The target is magnesium-dependent phosphatase-1 from the TACK group.

Target sequence: MRPKLIVLDLDKVLWDHHNVSDLTPPFRRISERMIEDRFGEVVTLRDDVREFLSFAKRRGIKLSTCSWNHFDKALEVLKAFDLDKYFDLLMIEPHPEKQLMMERILRSLGVREEEVVYVDDRDYMLEKVRSKFPKIITIRFHPAGDCFSFRKLMELIGD

Starting minibinder sequence: NDEEFEEFLKNLTENIKYFVELAKKYYDEYEKLGESGLSEDPDEREAMEFYVKLYEFLKKKYLQ

Predicted structure:
């Protein structure tokens, strides 16, 4: 079934860095897929992220983040990559309770849990969301998980 | 209206209670057991450490 909403973690999903809240703004874009913080630490966007986000938008699928981060820092990274504009909702909060964020996402966007795909690199977080919303389809974005590329993720979502 | 405000406050209060109770739980476990009270799963461990630090902050700010 095609989802009405795809919810994406940020760190280790959209980009390679484990926690952009540990970095020090300002962030500067140095190439199509790379930005650096004030001290030169680089964040690299995953391959095909823009193609994936465009894929969702063309199909009328809503997009939200669900991220344990400092809002201002993560937003600045998204803006430096020109990605913030793809999201219908930016759910980014400085605490680990992804299921609480998901509850607000569902309410704000008016979707039912069976209409949602949630993508995160960590089984711990997927399980927290599944425990509260058992009908959400979870995808682990990880070499040991369900996929580790946005090309494969587009195949799993389908036409 | 009063009903909407009451629902808002109830939800806010329940969320605060949830975070404080978890913070106290993990803080007490860490005080008792040290590093061995933290999960071996690095993702769960990170969440537990968040709560330990949260309760340390709450003690410092509100229990002094």
């Amino acid at each position: 079934m095609r989802p009405k909403l795809i919810v994406l973690d940020l760190d280790k999903v959209l980009w390679d860095h484990h926690n952009v809240s540990d970095l020090t703004p300002p962030f500067r874009r140095i190439s199509e897929r790379m930005i650096e913080d004030r001290f030169g630490e680089v964040v690299t966007l995953r391959d095909d992220v823009r193609e994936f986000l465009s894929f969702a938008k063309r199909r009328g699928i809503k997009l939200s983040t669900c991220s344990w981060n400092h809002f201002d820092k993560a937003l600045e990274v998204l803006k430096a990559f020109d990605l913030d504009k793809y999201f219908d909702l930016l759910m980014i909060e400085p605490h680990p309770e992804k299921q609480l964020m998901m509850e607000r996402i569902l309410r704000s966007l008016g979707v039912r849990e069976e209409e949602v795909v949630y993508v995160d690199d960590r089984d711990y977080m997927l399980e927290k969301v599944r425990s509260k919303f058992p009908k959400i389809i979870t995808i682990r974005f990880h070499p040991a998980g369900d996929c580790f590329s946005f090309r494969k993720l587009m195949e799993l979502i389908g036409d | 209206n009063d009903e909407e405000f009451e629902e808002f406050l109830k939800n806010l209060t329940e969320n605060i209670k949830y975070f404080v109770e978890l913070a106290k739980k993990y803080y007490d476990e860490y005080e008792k057991l040290g590093e061995s009270g933290l999960s071996e799963d690095p993702d769960e461990r990170e969440a537990m450490e968040f709560y330990v630090k949260l309760y340390e902050f709450l003690k410092k700010k509100y229990l002094q």

All structures and outcomes here come from computation, and none is measured by experiment.

As a quick check, is Y18F in the starting binder a predicted gain, a loss or a wash?

A wash. The binder's Tyr18, in helix 2, hydrogen-bonds to the target's Glu97 and Gln99 and rests against Glu97 and Leu100. Phenylalanine lacks the hydroxyl and keeps only the packing against Glu97, so those bonds seem to add little. The starting design remains the template, the best design so far and the basis for the next round.

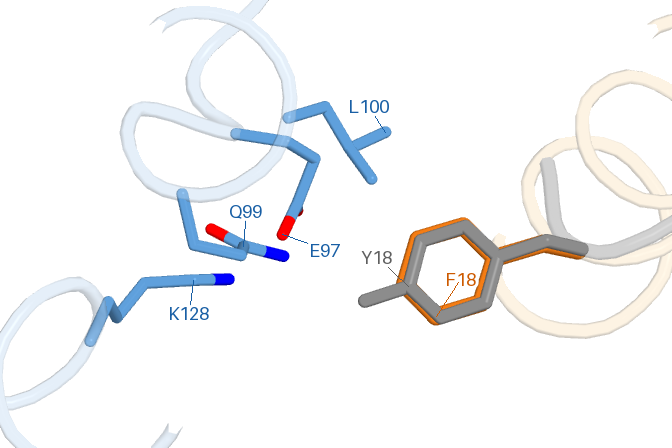
Y18F near target Glu97, Gln99, Leu100 and Lys128, with the old side chain gray, the new one orange and target residues blue. The close-ups each come from a single predicted structure, whose polar contacts are dashed; the text goes by what most predictions agree on, which may be fewer bonds.

Does the variant with F8T and Y18F gain or lose predicted affinity?

It loses predicted affinity. Position 8, in binder helix 1, has no steady target contact with either side chain, but the pose shifts, taking Phe18 away from target Glu97 to lie against His95, Leu100 and Arg104. Since Y18F alone is neutral, the threonine or the pairing is probably responsible.

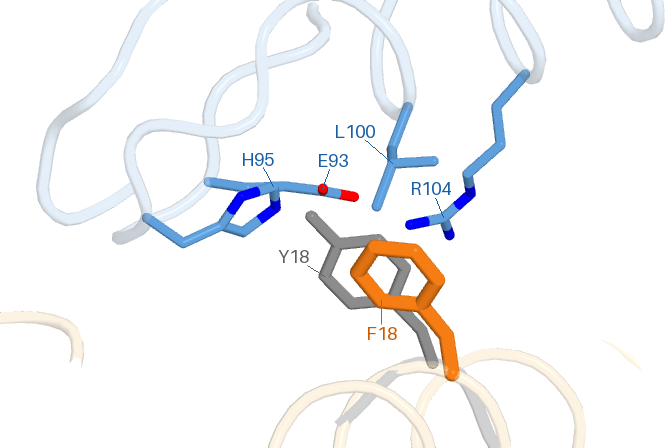
Y18F near target Glu93, His95, Leu100 and Arg104, with the old binder laid onto the new pose.

Do Y18K, E46D and A47G together favor or disfavor modelled binding?

They disfavor it. The binder's Lys18 only grazes target Leu100. In helix 3, Asp46 still meets target Trp68 but loses the longer glutamate's salt bridge to Arg122, while Gly47 lacks the methyl group that sits against target Pro96 and Tyr124. Glycine also tends to loosen helices, so any of the three could contribute.

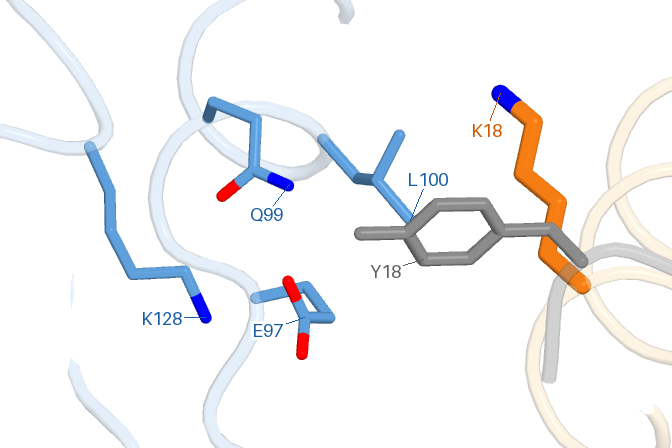
Y18K beside target Glu97, Gln99, Leu100 and Lys128.

Up, down or flat: where do E4D, L12Y and L33D send predicted binding?

Up, and all three enter the template. None of the old side chains touches the target steadily. Now the binder's Asp4 meets target His70, and Tyr12, in a loop, lays its ring against target Glu93 and Pro94, while Asp33 stays out of contact. Binder Phe8 also gains target Pro94 and His95, and binder Asn15 gains Leu100. The wider interface plausibly explains the improvement, though no single substitution can be credited.

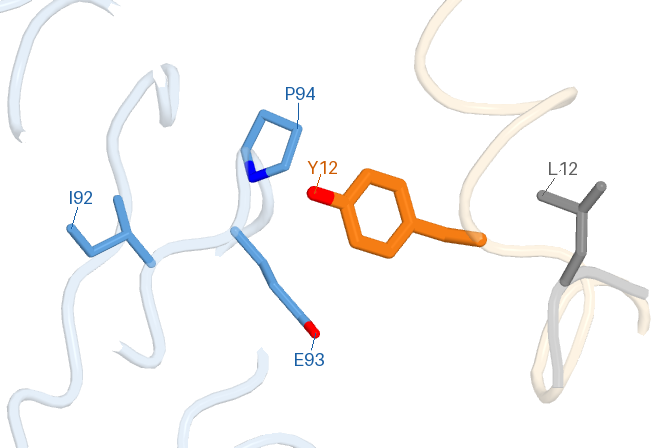
L12Y near target Ile92, Glu93 and Pro94, with the old binder laid onto the new pose.

Could you tell me whether E44K with F50D is expected to improve or spoil binding?

It is expected to spoil it badly. In the template, Glu44 lies against target Tyr124, and Phe50 nestles among target Trp68, His95 and Pro96. The variant has no reliable pose from which to read contacts. Replacing a phenyl ring with a charge amid those rings is a likely cost, but the charge reversal at binder position 44 may also matter.

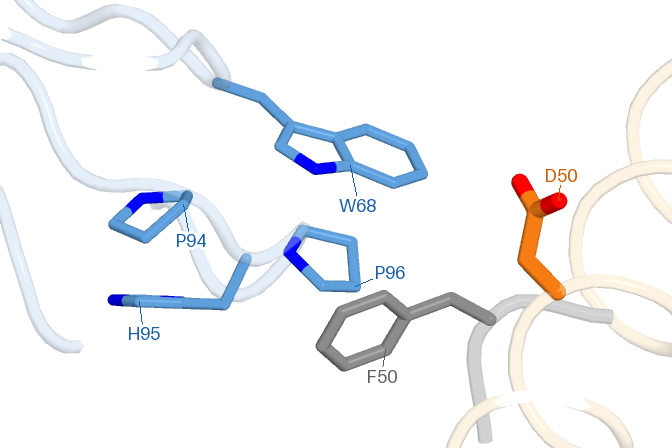
F50D near target Trp68, Pro94, His95 and Pro96, with the variant laid onto the earlier pose.

Where is the variant with Y12F and N15V predicted to land relative to the template?

Below it. The binder's Tyr12 touches target Glu93 and Pro94, and its Asn15 touches Leu100 and hydrogen-bonds to Arg104. Neither replacement holds a steady contact, and binder Asp4 and Phe8 lose contacts too. One or both polar groups may help seat this end of the binder.

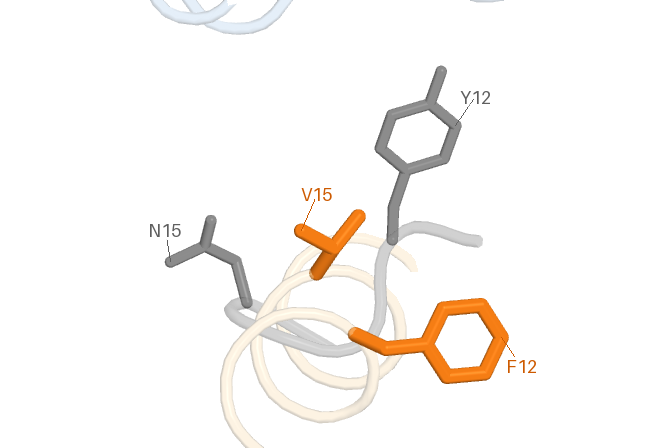
Y12F and N15V, with the old binder laid onto the new pose and no target residue close enough to draw.

Is F19W a gain, a loss or a wash in the predictions?

A loss. Tryptophan touches the same target residues as phenylalanine: His95, Glu97 and Leu100. However, binder Asn15 loses its hold on target Leu100 and Arg104, and binder Tyr51 no longer packs against Glu97. The larger ring appears to fit only at the expense of other contacts.

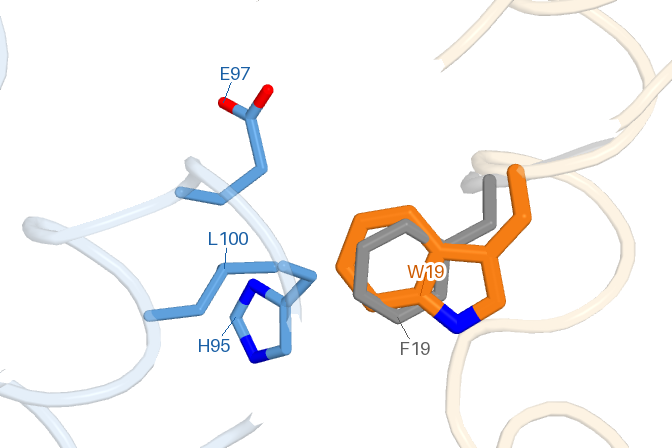
F19W beside target His95, Glu97 and Leu100.

With N15H and M48Q, does the binder gain or lose computed affinity?

It gains computed affinity, and both substitutions join the template. His15 stays against target Leu100 without asparagine's hydrogen bond to Arg104, and binder position 48 has no steady contact before or after. Elsewhere, binder Asn11 gains a backbone hydrogen bond to target Arg104, Tyr12 bonds to target Glu93, and Asp4 reaches target Pro94. These may outweigh what goes: the contacts of binder Phe8 and Tyr12 with Pro94, and Tyr18's bond to target Glu97. The share of each substitution is unknown.

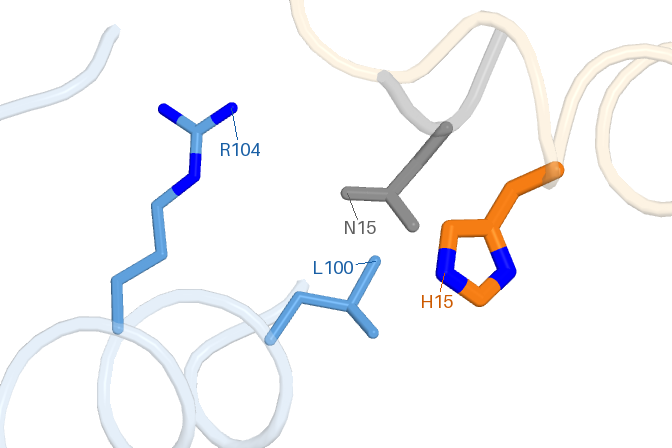
N15H beside target Leu100 and Arg104.

Would you say Y12K favors or disfavors predicted binding?

It disfavors it. The binder's Tyr12 now hydrogen-bonds to target Glu93 and fits among Glu93, His95, Leu100 and Arg104. Lysine keeps none of this, and the binder's Asp4 contact with Pro94 and Asn11 bond to Arg104 also vanish. A flexible, positive chain seems a poor replacement for a ring so near an arginine.

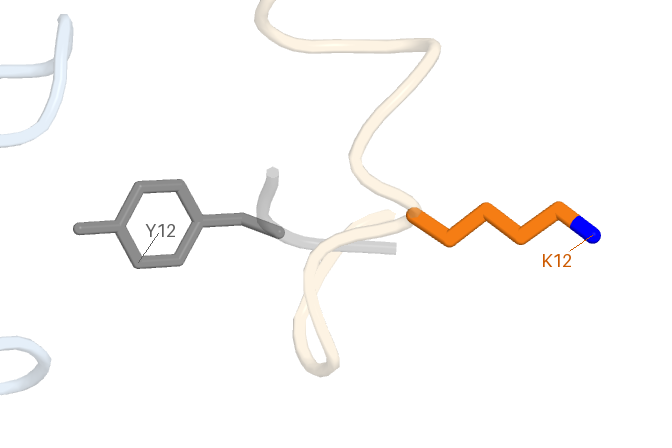
Y12K, with the old binder laid onto the new pose and no target residue close enough to draw.

Does F8V move modelled binding up or down, or leave it flat?

Up, so Val8 is carried into the template. Phenylalanine touches target His95 and Glu97, whereas the smaller valine sits against Pro94 and His95. Binder Tyr18 and Phe19 regain contact with Glu97, including the tyrosine's hydrogen bond, although binder Asp43 loses a salt bridge to Arg122. Less bulk here may let helix 2 settle against the target.

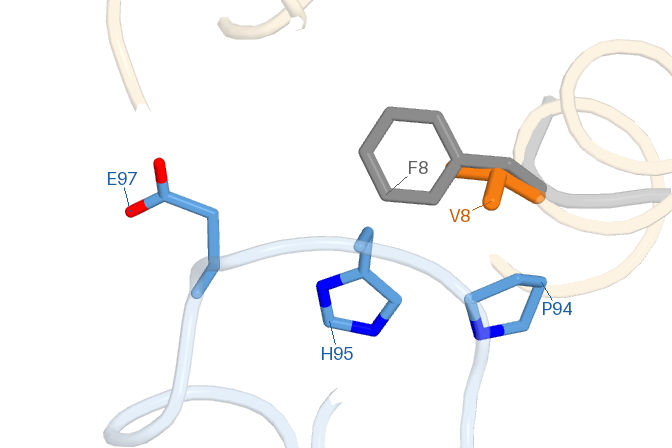
F8V beside target Pro94, His95 and Glu97.

May I ask whether D4E tends to improve or spoil predicted binding?

It seems to do neither, and the template keeps Asp4. Glutamate still lies against target His70 and Pro94 but lacks aspartate's hydrogen bond to His70, and binder Glu7 slips off Pro94. Those two contacts appear dispensable here.

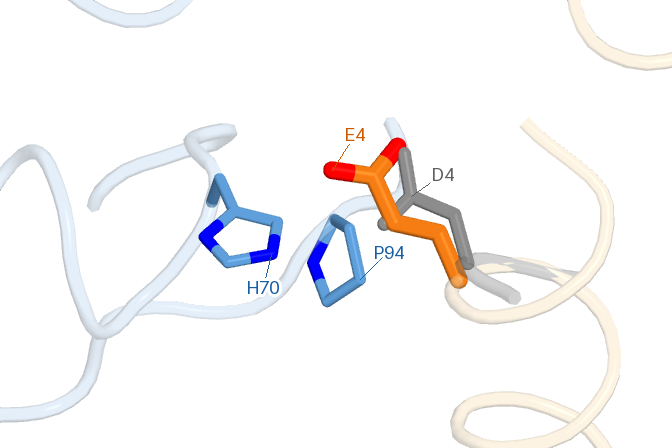
D4E beside target His70 and Pro94.

Where do the predictions place D4I with F19H, relative to the template?

Far below it. Ile4 keeps the packing against target His70 and Pro94 without the hydrogen bond, while His19 touches target His95 and Glu97 but gives up Leu100. Binder Asn11 and Tyr12 lose their hydrogen bonds too. Because D4E sheds the His70 bond harmlessly, suspicion falls on the more polar ring at position 19, though removing the charge at position 4 could also count.

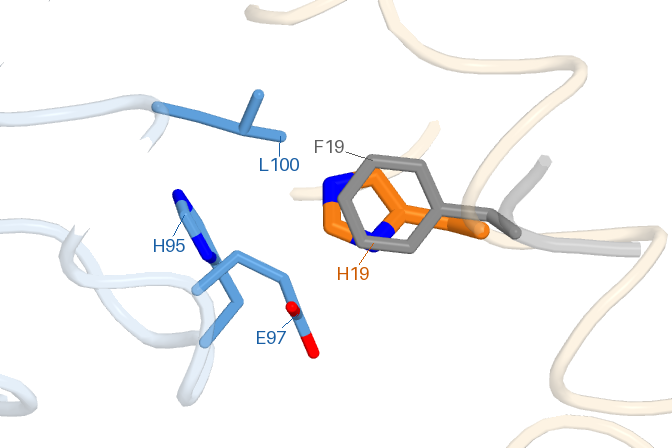
F19H beside target His95, Glu97 and Leu100.

Gain, loss or wash: what is predicted for E46L with Y51K?

A large loss. The template's Glu46 leans on target Trp68 and forms a salt bridge with Arg122, and its Tyr51 both touches and hydrogen-bonds to target Glu97. Leucine cannot form that bridge, and lysine, despite a charge that complements Glu97, lacks the ring. The variant cannot be placed with confidence, so these explanations are tentative.

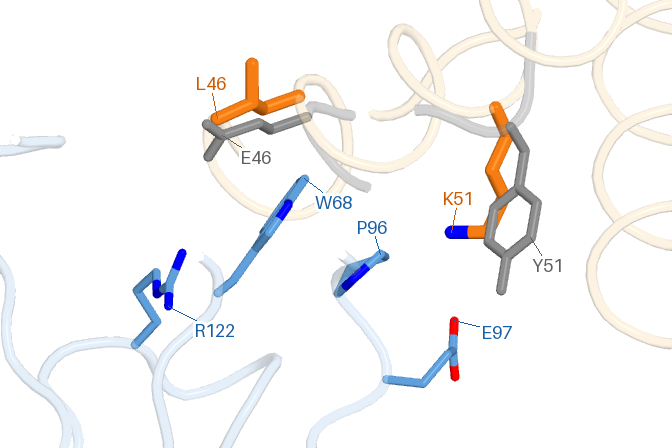
Y51K and E46L near target Trp68, Pro96, Glu97 and Arg122, with the variant laid onto the earlier pose.

Is the variant with A47L and F50Y expected to gain or lose affinity?

It is expected to lose affinity. Leu47 keeps alanine's target partners, Pro96 and Tyr124, and Tyr50 keeps phenylalanine's, Trp68, His95 and Pro96. Binder Tyr51 gains Pro96 while binder Glu7 loses Pro94. These contacts do not explain the result, though crowding or a buried hydroxyl is possible.

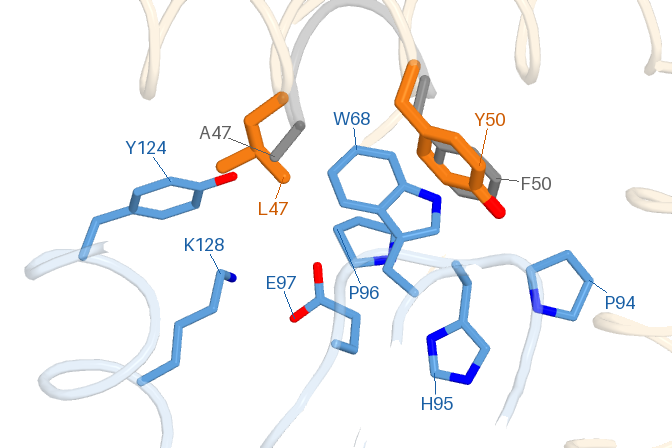
F50Y and A47L among target Trp68, Pro94, His95, Pro96, Glu97, Tyr124 and Lys128.

Does Y12F combined with E46A favor or disfavor computed binding?

It strongly disfavors it. Phe12 still touches target Glu93, His95 and Arg104 but loses Leu100 and the hydrogen bond to Glu93. Ala46 keeps target Trp68 but cannot pair with Arg122, and binder Asn11 loses its backbone bond to Arg104. With much of the packing intact, the missing polar links are the likely cost.

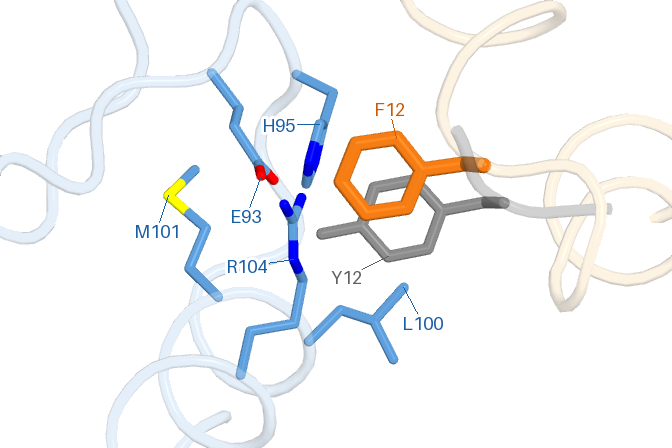
Y12F among target Glu93, His95, Leu100, Met101 and Arg104.

Up, down or flat: how do Y12L, L22Q and K25E affect predicted binding?

Sharply down. Leu12 reaches only target Glu93 and His95, with no hydrogen bond, and binder Asn11 again loses its bond to Arg104. Gln22 gives up leucine's faint contact with target Glu97, and binder position 25 has no steady contact either way. A new salt bridge from binder Glu14 to target Arg107 does not compensate. Losing the tyrosine is a plausible cause, though it is not isolated here.

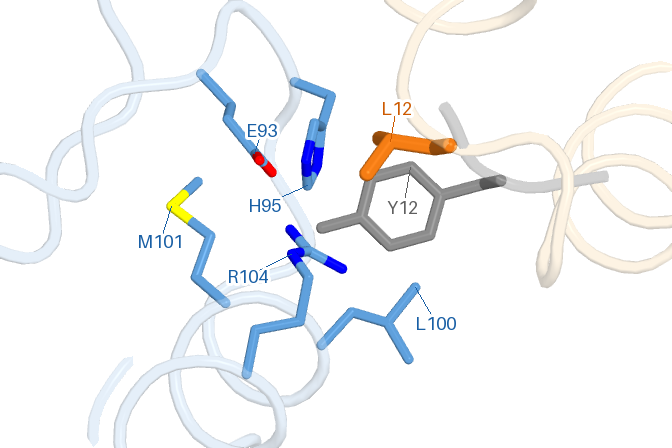
Y12L among target Glu93, His95, Leu100, Met101 and Arg104.

Could you let me know whether N1F, Y18H and F19L tend to improve or spoil modelled binding?

They tend to spoil it severely. Phe1 loses asparagine's light touch on target His70. His18 gives up tyrosine's grip on target Glu97 and merely brushes Gln99 and Leu100, while Leu19 trades target Leu100 for His95. Binder Asp4, Glu7 and Val8 all leave Pro94, although binder His15 gains a hydrogen bond to Arg104. The two original rings may help position helix 1 as well as their own helix.

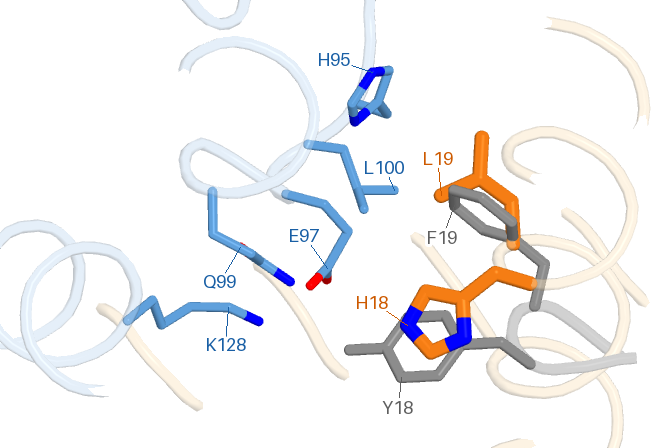
F19L and Y18H near target His95, Glu97, Gln99, Leu100 and Lys128.

Which design comes out best overall?

It is the template carrying E4D, F8V, L12Y, N15H, L33D and M48Q. It is predicted to bind far better than the starting design, and its interface is modelled with confidence.

Its sequence: NDEDFEEVLKNYTEHIKYFVELAKKYYDEYEKDGESGLSEDPDEREAQEFYVKLYEFLKKKYLQ

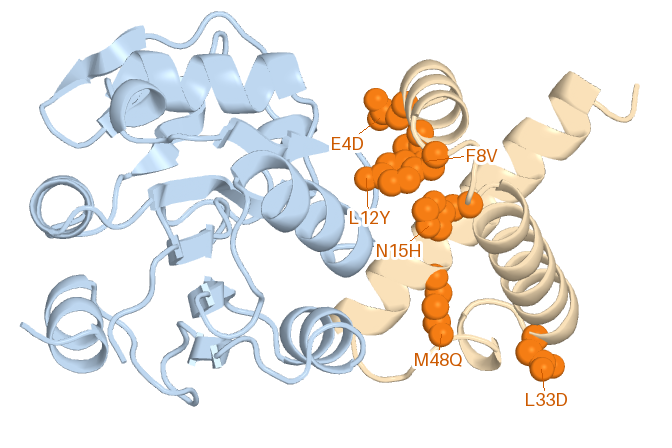
The whole final complex, with the target pale blue, the binder pale orange and side chains that differ from the start as orange spheres.

What, then, does this target want from a binder?

The predictions favor a binder that covers the target's stretch from Glu93 to Leu100, with polar links to Arg104 and Arg122. On the binder, they favor tyrosine at position 12, offering both a ring and a hydroxyl for target Glu93. Nearby, compact Val8 suits target Pro94 and His95, either acidic residue serves at position 4, and His15, introduced along with Gln48, rests against target Leu100. Helix 2 does best with Phe19 against target Glu97 and Leu100 and a six-membered ring at position 18, whose hydroxyl is dispensable in the starting design.

In helix 3, where the evidence comes only from combined substitutions, the predictions favor keeping Glu46 for target Arg122, small Ala47 against target Pro96 and Tyr124, Phe50 beside target Trp68, and Tyr51 for target Glu97.

The clearest things to avoid are lysine at binder position 12 and tryptophan at 19, each unfavorable alone. The predictions also discourage combinations that remove the Glu46 salt bridge, replace Tyr12 or Phe19, or put charged side chains in place of the binder's rings at 18, 50 or 51.